# Editing a minibinder against a DM13 domain

The binder covers a patch of strands and neighboring loops on a DM13 domain-containing protein from Rhabditida. This surface offers aromatic rings, valine and proline for packing, along with polar side chains and exposed backbone.

Target sequence: MGIQKYLTAIPLNSTLAPQPFCCITNPGSPWRGVIGKHYEAATEPIEVLDAKTILLPGFRFKGTQPPDGWIYTGKGAINQNTGKKAMVLGRDEPGHHCALHEDYDGSKDLVARLADDQTIYDIDFISIFCYQYDVNFGHISFQLDPENNPVPAFIPPVSSRPLPKIQPGPHC

Starting binder, 79 residues: GSSSKSPKELVEIMKEEIEKIMEKMLKNDGGGGDSEYVKFLFKEWLKFAEENDDEELIEELLKMLKEFEKRKKKKKRRR

Predicted starting complex, target first:
């Protein structure tokens, strides 16, 4: 529906900026995000908070069992050459970006940041991915574009408010 | 659920080959070529398992790969 085009004509005391996009859903199961085949990889419907930031609600993954697992984003075929590893806010830093070696039971939401050379418009998959051995544990496919699916531009925090710390696996 | 049939028999054969290579590596300190050969075999078997959509086999192979890396790591620390 083109209702958002009409919303851009609403007075200044309403929402004038693009809003977070909810939700990227599984085509066969709109109550779900990723429905993975391996290691219980799964999410609830995925929200795009801004052009470089995604919310992975109810994140599940038995990260202690496979050799490695990453939140992996890219375009086209899902393999070692087509994506980048996204960072988990409150867990990863540019100098300390580790595989998901801990178990996630769905009780927490993850907030992931896309690589510097990616925006939500540059990718068409989000995967929980074994990069070391090129195995896709589960993914969701989608396509957003700026004209039909505007989202907020990347907005860095105004203050250095720390995100809730999610303890990374002990080995990086 | 899908059923896993003949691919499991092939995995058992591969397990035996991997164990033989691992035993040789534990006895001999050299073997960078052996480690690369093992990784190559696992990658070929992973492709085979993926082509057959054998979820159980994929996870079994990844478990073996993780064990292989752990054993290699412990061997180097004991030196």
């Amino acid at each position: 529906m083109g209702i958002q085009k009409y919303l851009t004509a609403i007075p200044l005391n309403s929402t004038l900026a693009p809003q977070p996009f909810c939700c990227i859903t599984n085509p066969g199961s709109p109550w779900r995000g990723v429905i993975g085949k391996h290691y219980e990889a799964a999410t609830e419907p995925i929200e795009v908070l801004d052009a470089k930031t995604i919310l992975l609600p109810g994140f599940r993954f038995k990260g202690t069992q496979p050799p490695d697992g990453w939140i992996y984003t890219g375009k086209g075929a899902i393999n070692q050459n087509t994506g980048k590893k996204a960072m988990v806010l409150g867990r990863d830093e540019p100098g300390h970006h580790c595989a998901l070696h801990e178990d996630y039971d769905g009780s927490k939401d993850l907030v992931a940041r896309l690589a510097d050379d990616q925006t939500i418009y540059d990718i068409d998959f989000i995967s929980i991915f074994c990069y070391q051995y090129d195995v896709n544990f589960g993914h969701i496919s989608f396509q957003l574009d700026p004209e039909n699916n505007p989202v907020p531009a990347f907005i860095p925090p105004v203050s250095s408010r720390p995100l809730p710390k999610i303890q990374p696996g002990p080995h990086c | 659920g899908s059923s896993s049939k003949s691919p499991k028999e092939l995995v058992e054969i591969m397990k035996e080959e991997i164990e033989k290579i691992m035993e040789k590596m534990l006895k001999n300190d050299g073997g960078g070529g052996d480690s690369e050969y093992v990784k190559f075999l696992f990658k070929e078997w992973l492709k085979f398992a993926e082509e057959n959509d054998d979820e159980e086999l994929i996870e079994e192979l990844l478990k073996m790969l993780k064990e292989f890396e752990k054993r290699k790591k412990k061997k180097k620390r004991r030196r």

Binder helix 3 supplies most of the starting contacts, reaching target Lys37, His38 and Tyr39, the Thr64 to Pro67 loop, and Tyr133, Val135 and Phe137. Every structure and binding outcome here comes from prediction, with nothing measured. Each step edits the current lead, the best design so far, and is compared with it; edits carry forward only when the variant takes its place.

## Step 1: p.Glu55Pro + p.Leu62Lys + p.Lys66Gln

Binder Glu55 rests against target Lys37 and His38, Leu62 sits among Tyr39, Pro67, Tyr133, Val135 and Phe137, and Lys66 hydrogen-bonds to the target backbone from Thr64 to Pro66. The variant ranks far lower, with no reliable placement. A charge in the hydrophobic patch is a plausible cause, though proline may also disturb helix 3.

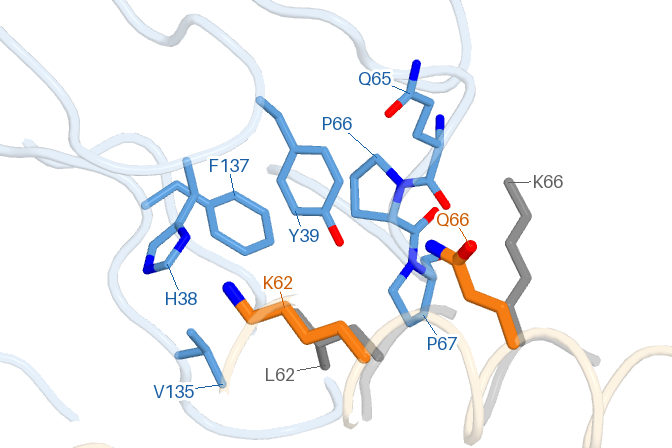
The edits p.Leu62Lys + p.Lys66Gln overlaid on the earlier pose, with old side chains gray, new ones orange, and target residues including Tyr39, Pro67 and Phe137 blue. Here and below, any dashes link polar atoms that lie close in one sampled model; a bond that most other predictions lack is treated as absent in the text.

## Step 2: p.Glu55Lys + p.Lys66Arg

On binder helix 3, Glu55 meets target Lys37 and His38, while Lys66 holds the target's loop backbone. The pair is computed to be unfavorable. Lys55 adds a hydrogen bond to the Lys37 backbone, but binder Asp53 loses its salt bridge to that residue. Arg66 keeps only the Thr64 backbone bond and leaves both prolines, suggesting that its broad guanidinium group fits the loop poorly.

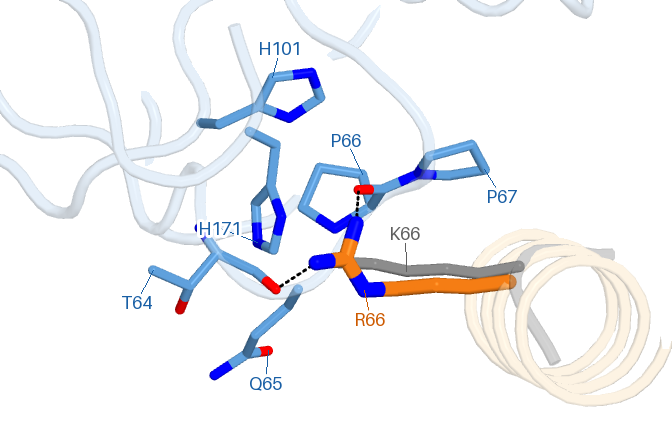
The edit p.Lys66Arg beside target Thr64, Gln65, Pro66 and Pro67.

## Step 3: p.Leu46Ala + p.Glu69Asn

Leu46, on binder helix 2, touches target Val135; Glu69, on helix 3, hydrogen-bonds to target Tyr133. The calculation disfavors this variant. Asn69 preserves the bond, but Ala46 makes no lasting contact, and binder Leu62 also loses Val135. Thinner hydrophobic packing is the likely cost.

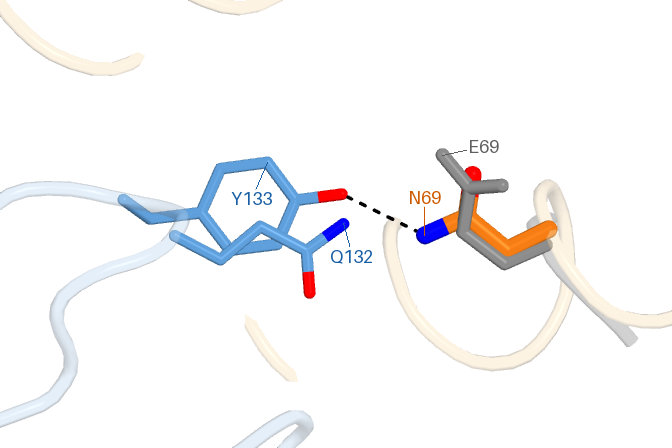
The edit p.Glu69Asn with target Gln132 and Tyr133.

## Step 4: p.Leu46Tyr + p.Glu50Arg

Binder Leu46 lies against target Val135, and Glu50, a turn along helix 2, grazes the target strand from Asp134 to Asn136. These edits are predicted to be strongly deleterious. No dependable pose emerges, so crowding by the larger side chains is only a possibility.

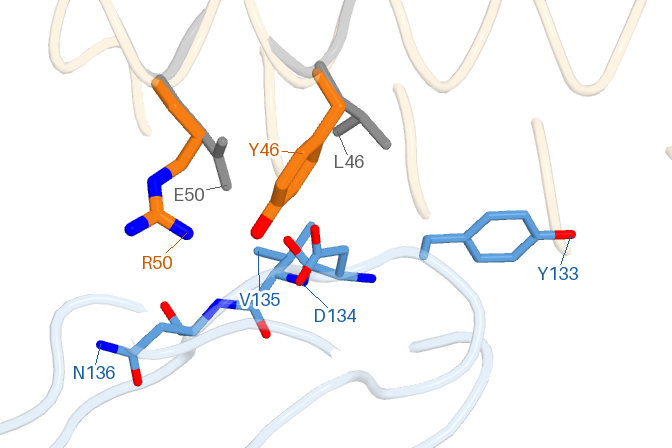
The edits p.Leu46Tyr + p.Glu50Arg on the earlier pose, facing target Tyr133 to Asn136.

## Step 5: p.Lys39Thr + p.Leu65Gly

Target Tyr133 is brushed by Lys39 from binder helix 2 and contacted more fully by Leu65 from helix 3. The combination is expected to enhance affinity and becomes the current lead. Gly65 hardly reaches Tyr133, but binder Thr39 and Phe42 now pack against it, and Lys43 hydrogen-bonds to target Gln80. Binder Glu69 exchanges its Tyr133 bond for one to Gln132. Together, the smaller residues may let helix 2 settle closer.

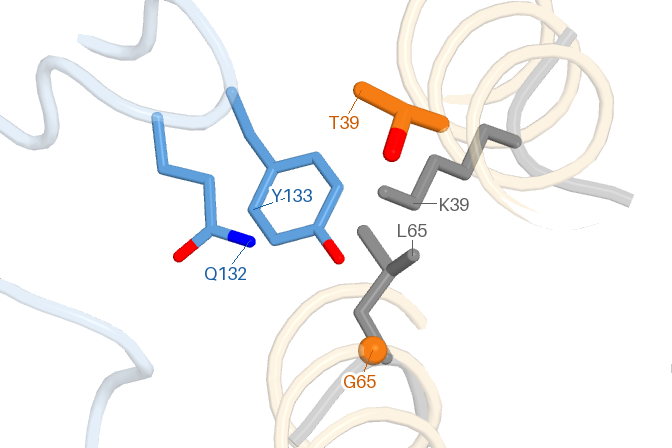
The edits p.Lys39Thr + p.Leu65Gly around target Gln132 and Tyr133.

## Step 6: p.Phe42Met + p.Glu55Val + p.Glu69Asn

Binder Phe42 contacts target Tyr133, Glu55 lies against Lys37 and His38, and Glu69 bonds to Gln132. This variant ranks higher, and all three edits carry forward. Each new residue keeps the same partners, while binder Lys66 gains packing with target Gln65 and Glu59 loses its packing with His38. Flexible methionine or compact valine may fit better, but no edit can be credited alone.

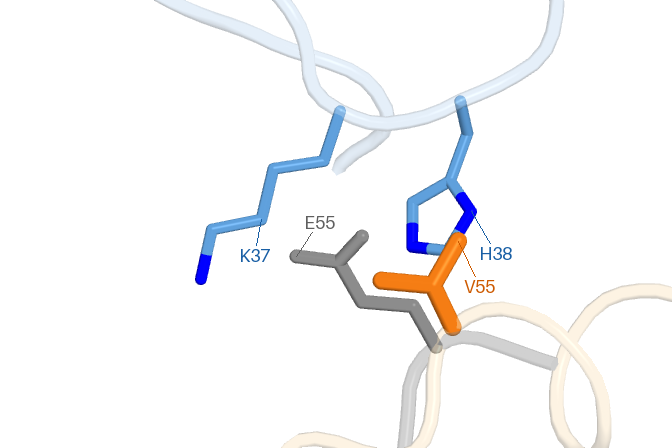
The edit p.Glu55Val next to target Lys37 and His38.

## Step 7: p.Thr39Trp + p.Lys66Met

In the current lead, Thr39 touches target Tyr133 and Lys66 bonds to the backbone of target Thr64 and Pro66. The result is computed to be highly unfavorable. Trp39 meets Gln132 instead, and binder Lys43 also loses Tyr133. Met66 retains the loop packing, but its side chain cannot donate hydrogen bonds, which probably contributes.

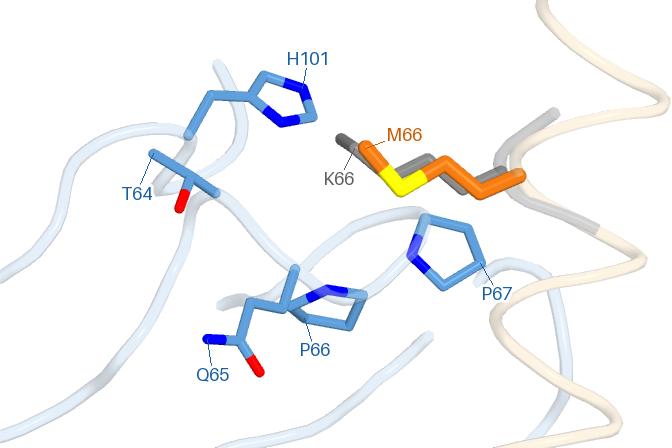
The edit p.Lys66Met at the target loop from Thr64 to Pro67.

## Step 8: p.Leu46Trp + p.Asp53Tyr + p.Ile58Asn

Binder Leu46 now contacts target Tyr133 and Val135, loop residue Asp53 pairs with Lys37, and Ile58 leans on His38. The calculation strongly disfavors the trio and cannot place it with confidence. Added bulk, a lost charge and a polar replacement for isoleucine could each be responsible.

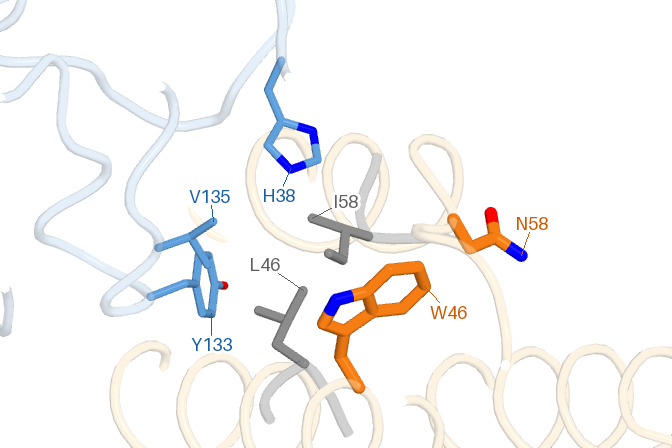
The edits p.Leu46Trp + p.Ile58Asn on the earlier pose, with target His38, Tyr133 and Val135.

## Step 9: p.Leu46Phe + p.Asp53Pro

Binder Leu46 again starts against target Tyr133 and Val135, and Asp53 in its salt bridge with Lys37. The pair is expected to reduce affinity sharply. Phe46 keeps both partners, but Pro53 has none, binder Lys43 loses Tyr133, and Leu62 loses Val135. The ring may displace its neighbors, compounding the missing salt bridge.

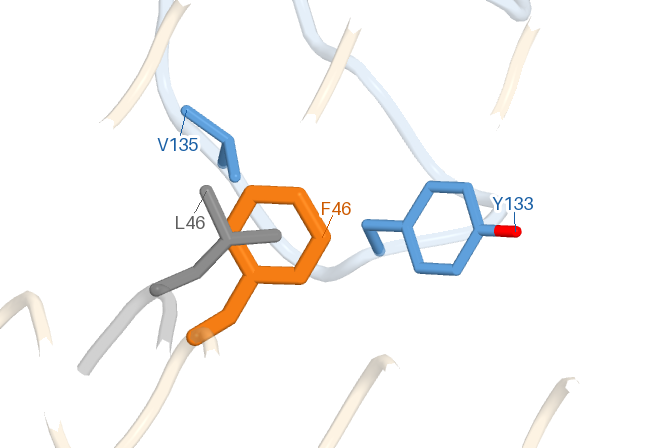
The edit p.Leu46Phe against target Tyr133 and Val135.

## Step 10: p.Lys5Tyr + p.Gly32Asp

Lys5 and Gly32 occupy binder loops and make no persistent contact with the target. The edits are predicted to be roughly neutral and are not kept. Neither replacement engages the target, which probably explains the lack of effect.

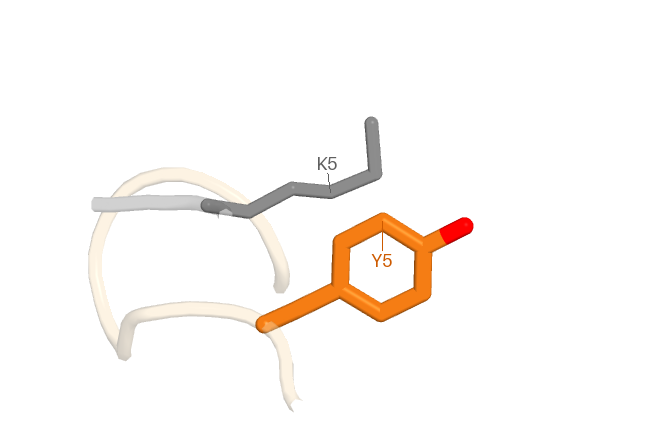
The edit p.Lys5Tyr, with no target residue near enough to draw.

## Step 11: p.Lys43Leu + p.Val55Leu

Binder Lys43 bonds to target Gln80 and lies along Tyr133; Val55 touches target Lys37 and His38. The variant ranks much lower and lacks a trustworthy pose. Leucine cannot replace lysine's hydrogen bond, a likely penalty, although the extra size at position 55 may also matter.

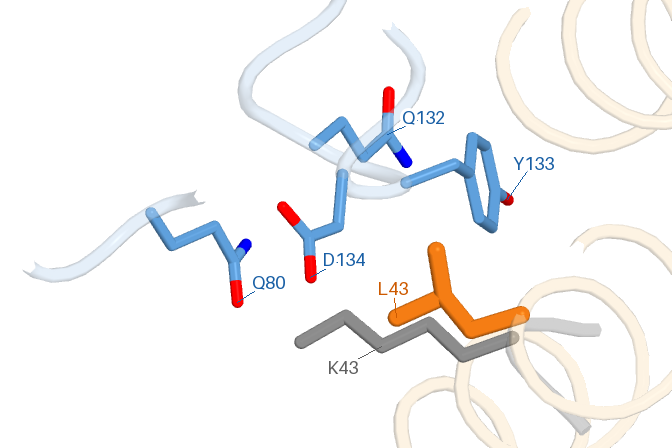
The edit p.Lys43Leu on the earlier pose, near target Gln80 and Tyr133.

## Step 12: p.Glu59Gln + p.Lys73Met

On binder helix 3, Glu59 hydrogen-bonds to target His38 and contacts Tyr39, while Lys73 only skims Cys172. The prediction is strongly deleterious, with the binding geometry unresolved. Glutamine nearly matches glutamate in shape, so the carboxylate may be important, but the edit at 73 cannot be excluded.

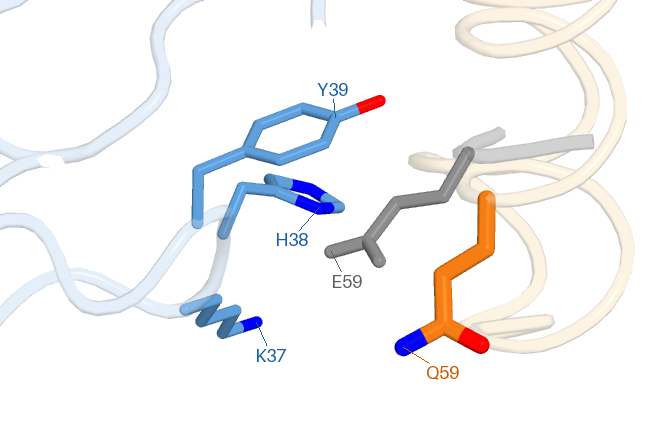
The edit p.Glu59Gln on the earlier pose, beside target Lys37, His38 and Tyr39.

## Step 13: p.Gly65Lys + p.Lys66Glu

Binder Gly65 lies just within reach of target Pro67 and Tyr133, and Lys66 donates hydrogen bonds to the target loop. A large reduction in affinity is expected, and no convincing complex forms in the model. Glutamate cannot donate to backbone carbonyls, and lysine at 65 may lack room.

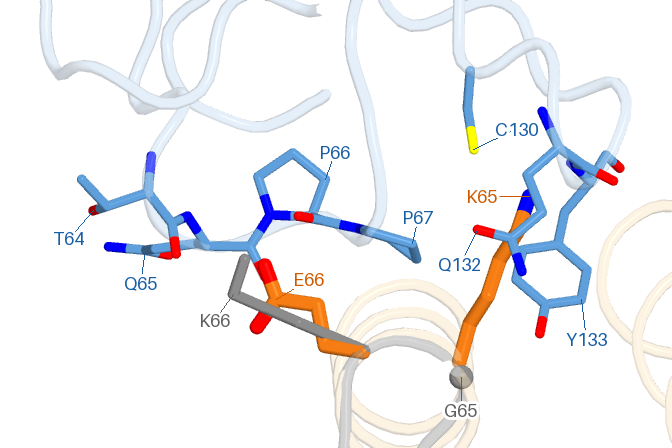
The edits p.Gly65Lys + p.Lys66Glu on the earlier pose, with target Thr64 to Pro67 and Tyr133.

## Step 14: p.Thr39Leu + p.Gly65Trp

Binder Thr39 rests on target Tyr133, which Gly65 scarcely contacts. This pair is heavily disfavored by the calculation, leaving the pose uncertain. Enlarging both residues may undo the close approach inferred in step 5.

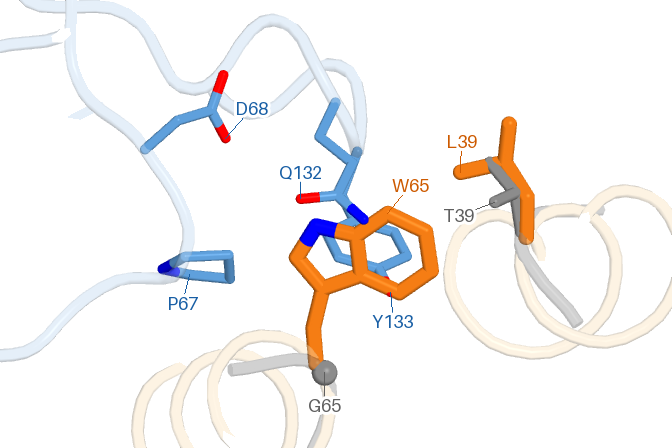
The edits p.Thr39Leu + p.Gly65Trp on the earlier pose, near target Pro67, Gln132 and Tyr133.

## Step 15: p.Glu50Arg + p.Ile58Val + p.Gly65Tyr

Binder Ile58 contacts target His38; Glu50 grazes the strand around Val135, and Gly65 grazes Pro67 and Tyr133. Together the edits are computed to be very unfavorable. Without a reliable pose the cause stays open: tyrosine may crowd the interface, valine offers less packing surface, and arginine reverses a charge.

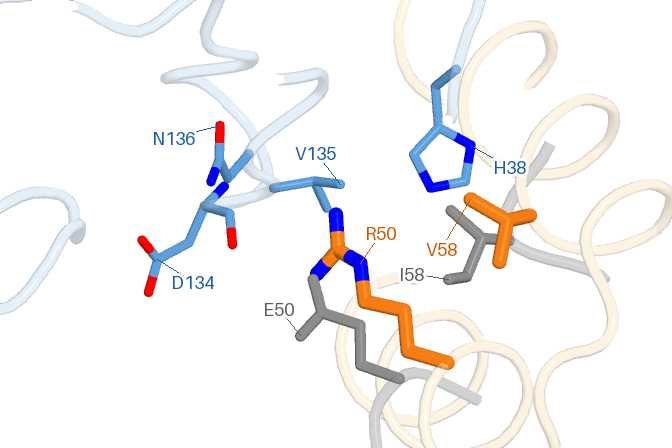
The edits p.Glu50Arg + p.Ile58Val on the earlier pose, with target His38 and Asp134 to Asn136.

## Step 16: p.Leu46Trp + p.Glu59Arg + p.Leu62Gly

Binder Leu46 and Leu62 share the hydrophobic patch around target Tyr133 and Val135, and Glu59 bonds to His38. The variant ranks far below the current lead, with no credible placement. Glycine removes the central side chain and may loosen helix 3, while added bulk and reversed charge could worsen the fit.

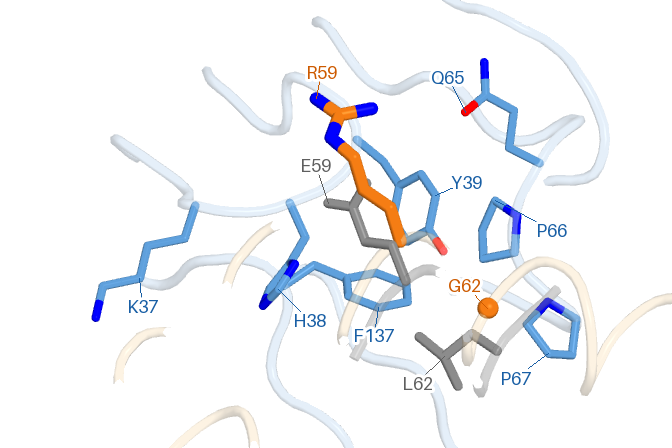
The edits p.Glu59Arg + p.Leu62Gly on the earlier pose, facing target His38, Tyr39, Pro67 and Phe137.

## Step 17: p.Met25Ala + p.Ser35Glu

Neither Met25, on binder helix 1, nor Ser35, on helix 2, holds a steady contact with the target. The pair is predicted to be beneficial and joins the current lead. The new residues make no lasting contact either, so the interface does not explain the gain; an effect on the binder's own fold is possible.

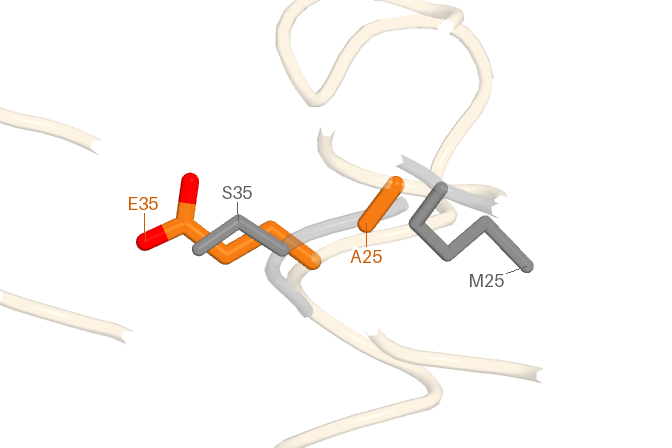
The edits p.Met25Ala + p.Ser35Glu, with no target residue close enough to show.

## What the target wants from a binder

The best design combines the edits of steps 5, 6 and 17. It ranks far higher than the start and has a confidently predicted interface.

Final sequence: GSSSKSPKELVEIMKEEIEKIMEKALKNDGGGGDEEYVTFLMKEWLKFAEENDDVELIEELLKMGKEFNKRKKKKKRRR

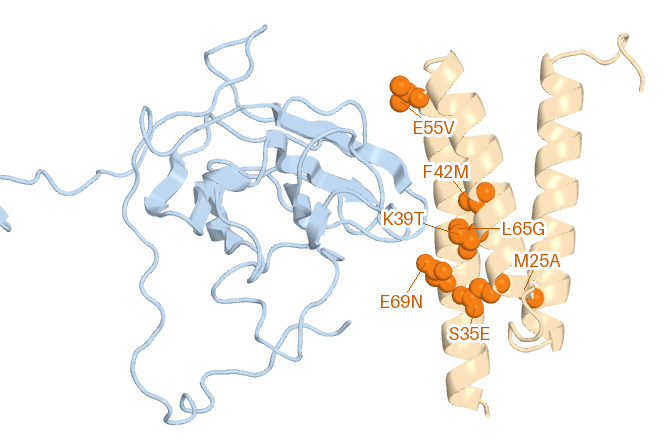
The whole final complex, with the target pale blue, the binder pale orange, and side chains that differ from the start as orange spheres.

The predictions favor a medium-sized aliphatic center: binder Leu62 among target Tyr39, Pro67, Tyr133, Val135 and Phe137, with Leu46 alongside. Around target Tyr133, they favor small Thr39 and Gly65 together, accompanied by nonpolar Met42. Binder Val55 and Ile58 supply nonpolar packing at target His38.

The favored designs surround this center with matched polar groups. Binder carboxylates at 53 and 59 face target Lys37 and His38, lysines at 43 and 66 donate hydrogen bonds to target Gln80 and the Pro66 backbone, and Asn69 bonds to target Gln132.

The calculations argue against shrinking or enlarging binder Leu46, charging or removing the Leu62 side chain, restoring bulk at 39 and 65, and replacing those carboxylates or lysines. Because every step combines edits, each preference at a single position remains an inference.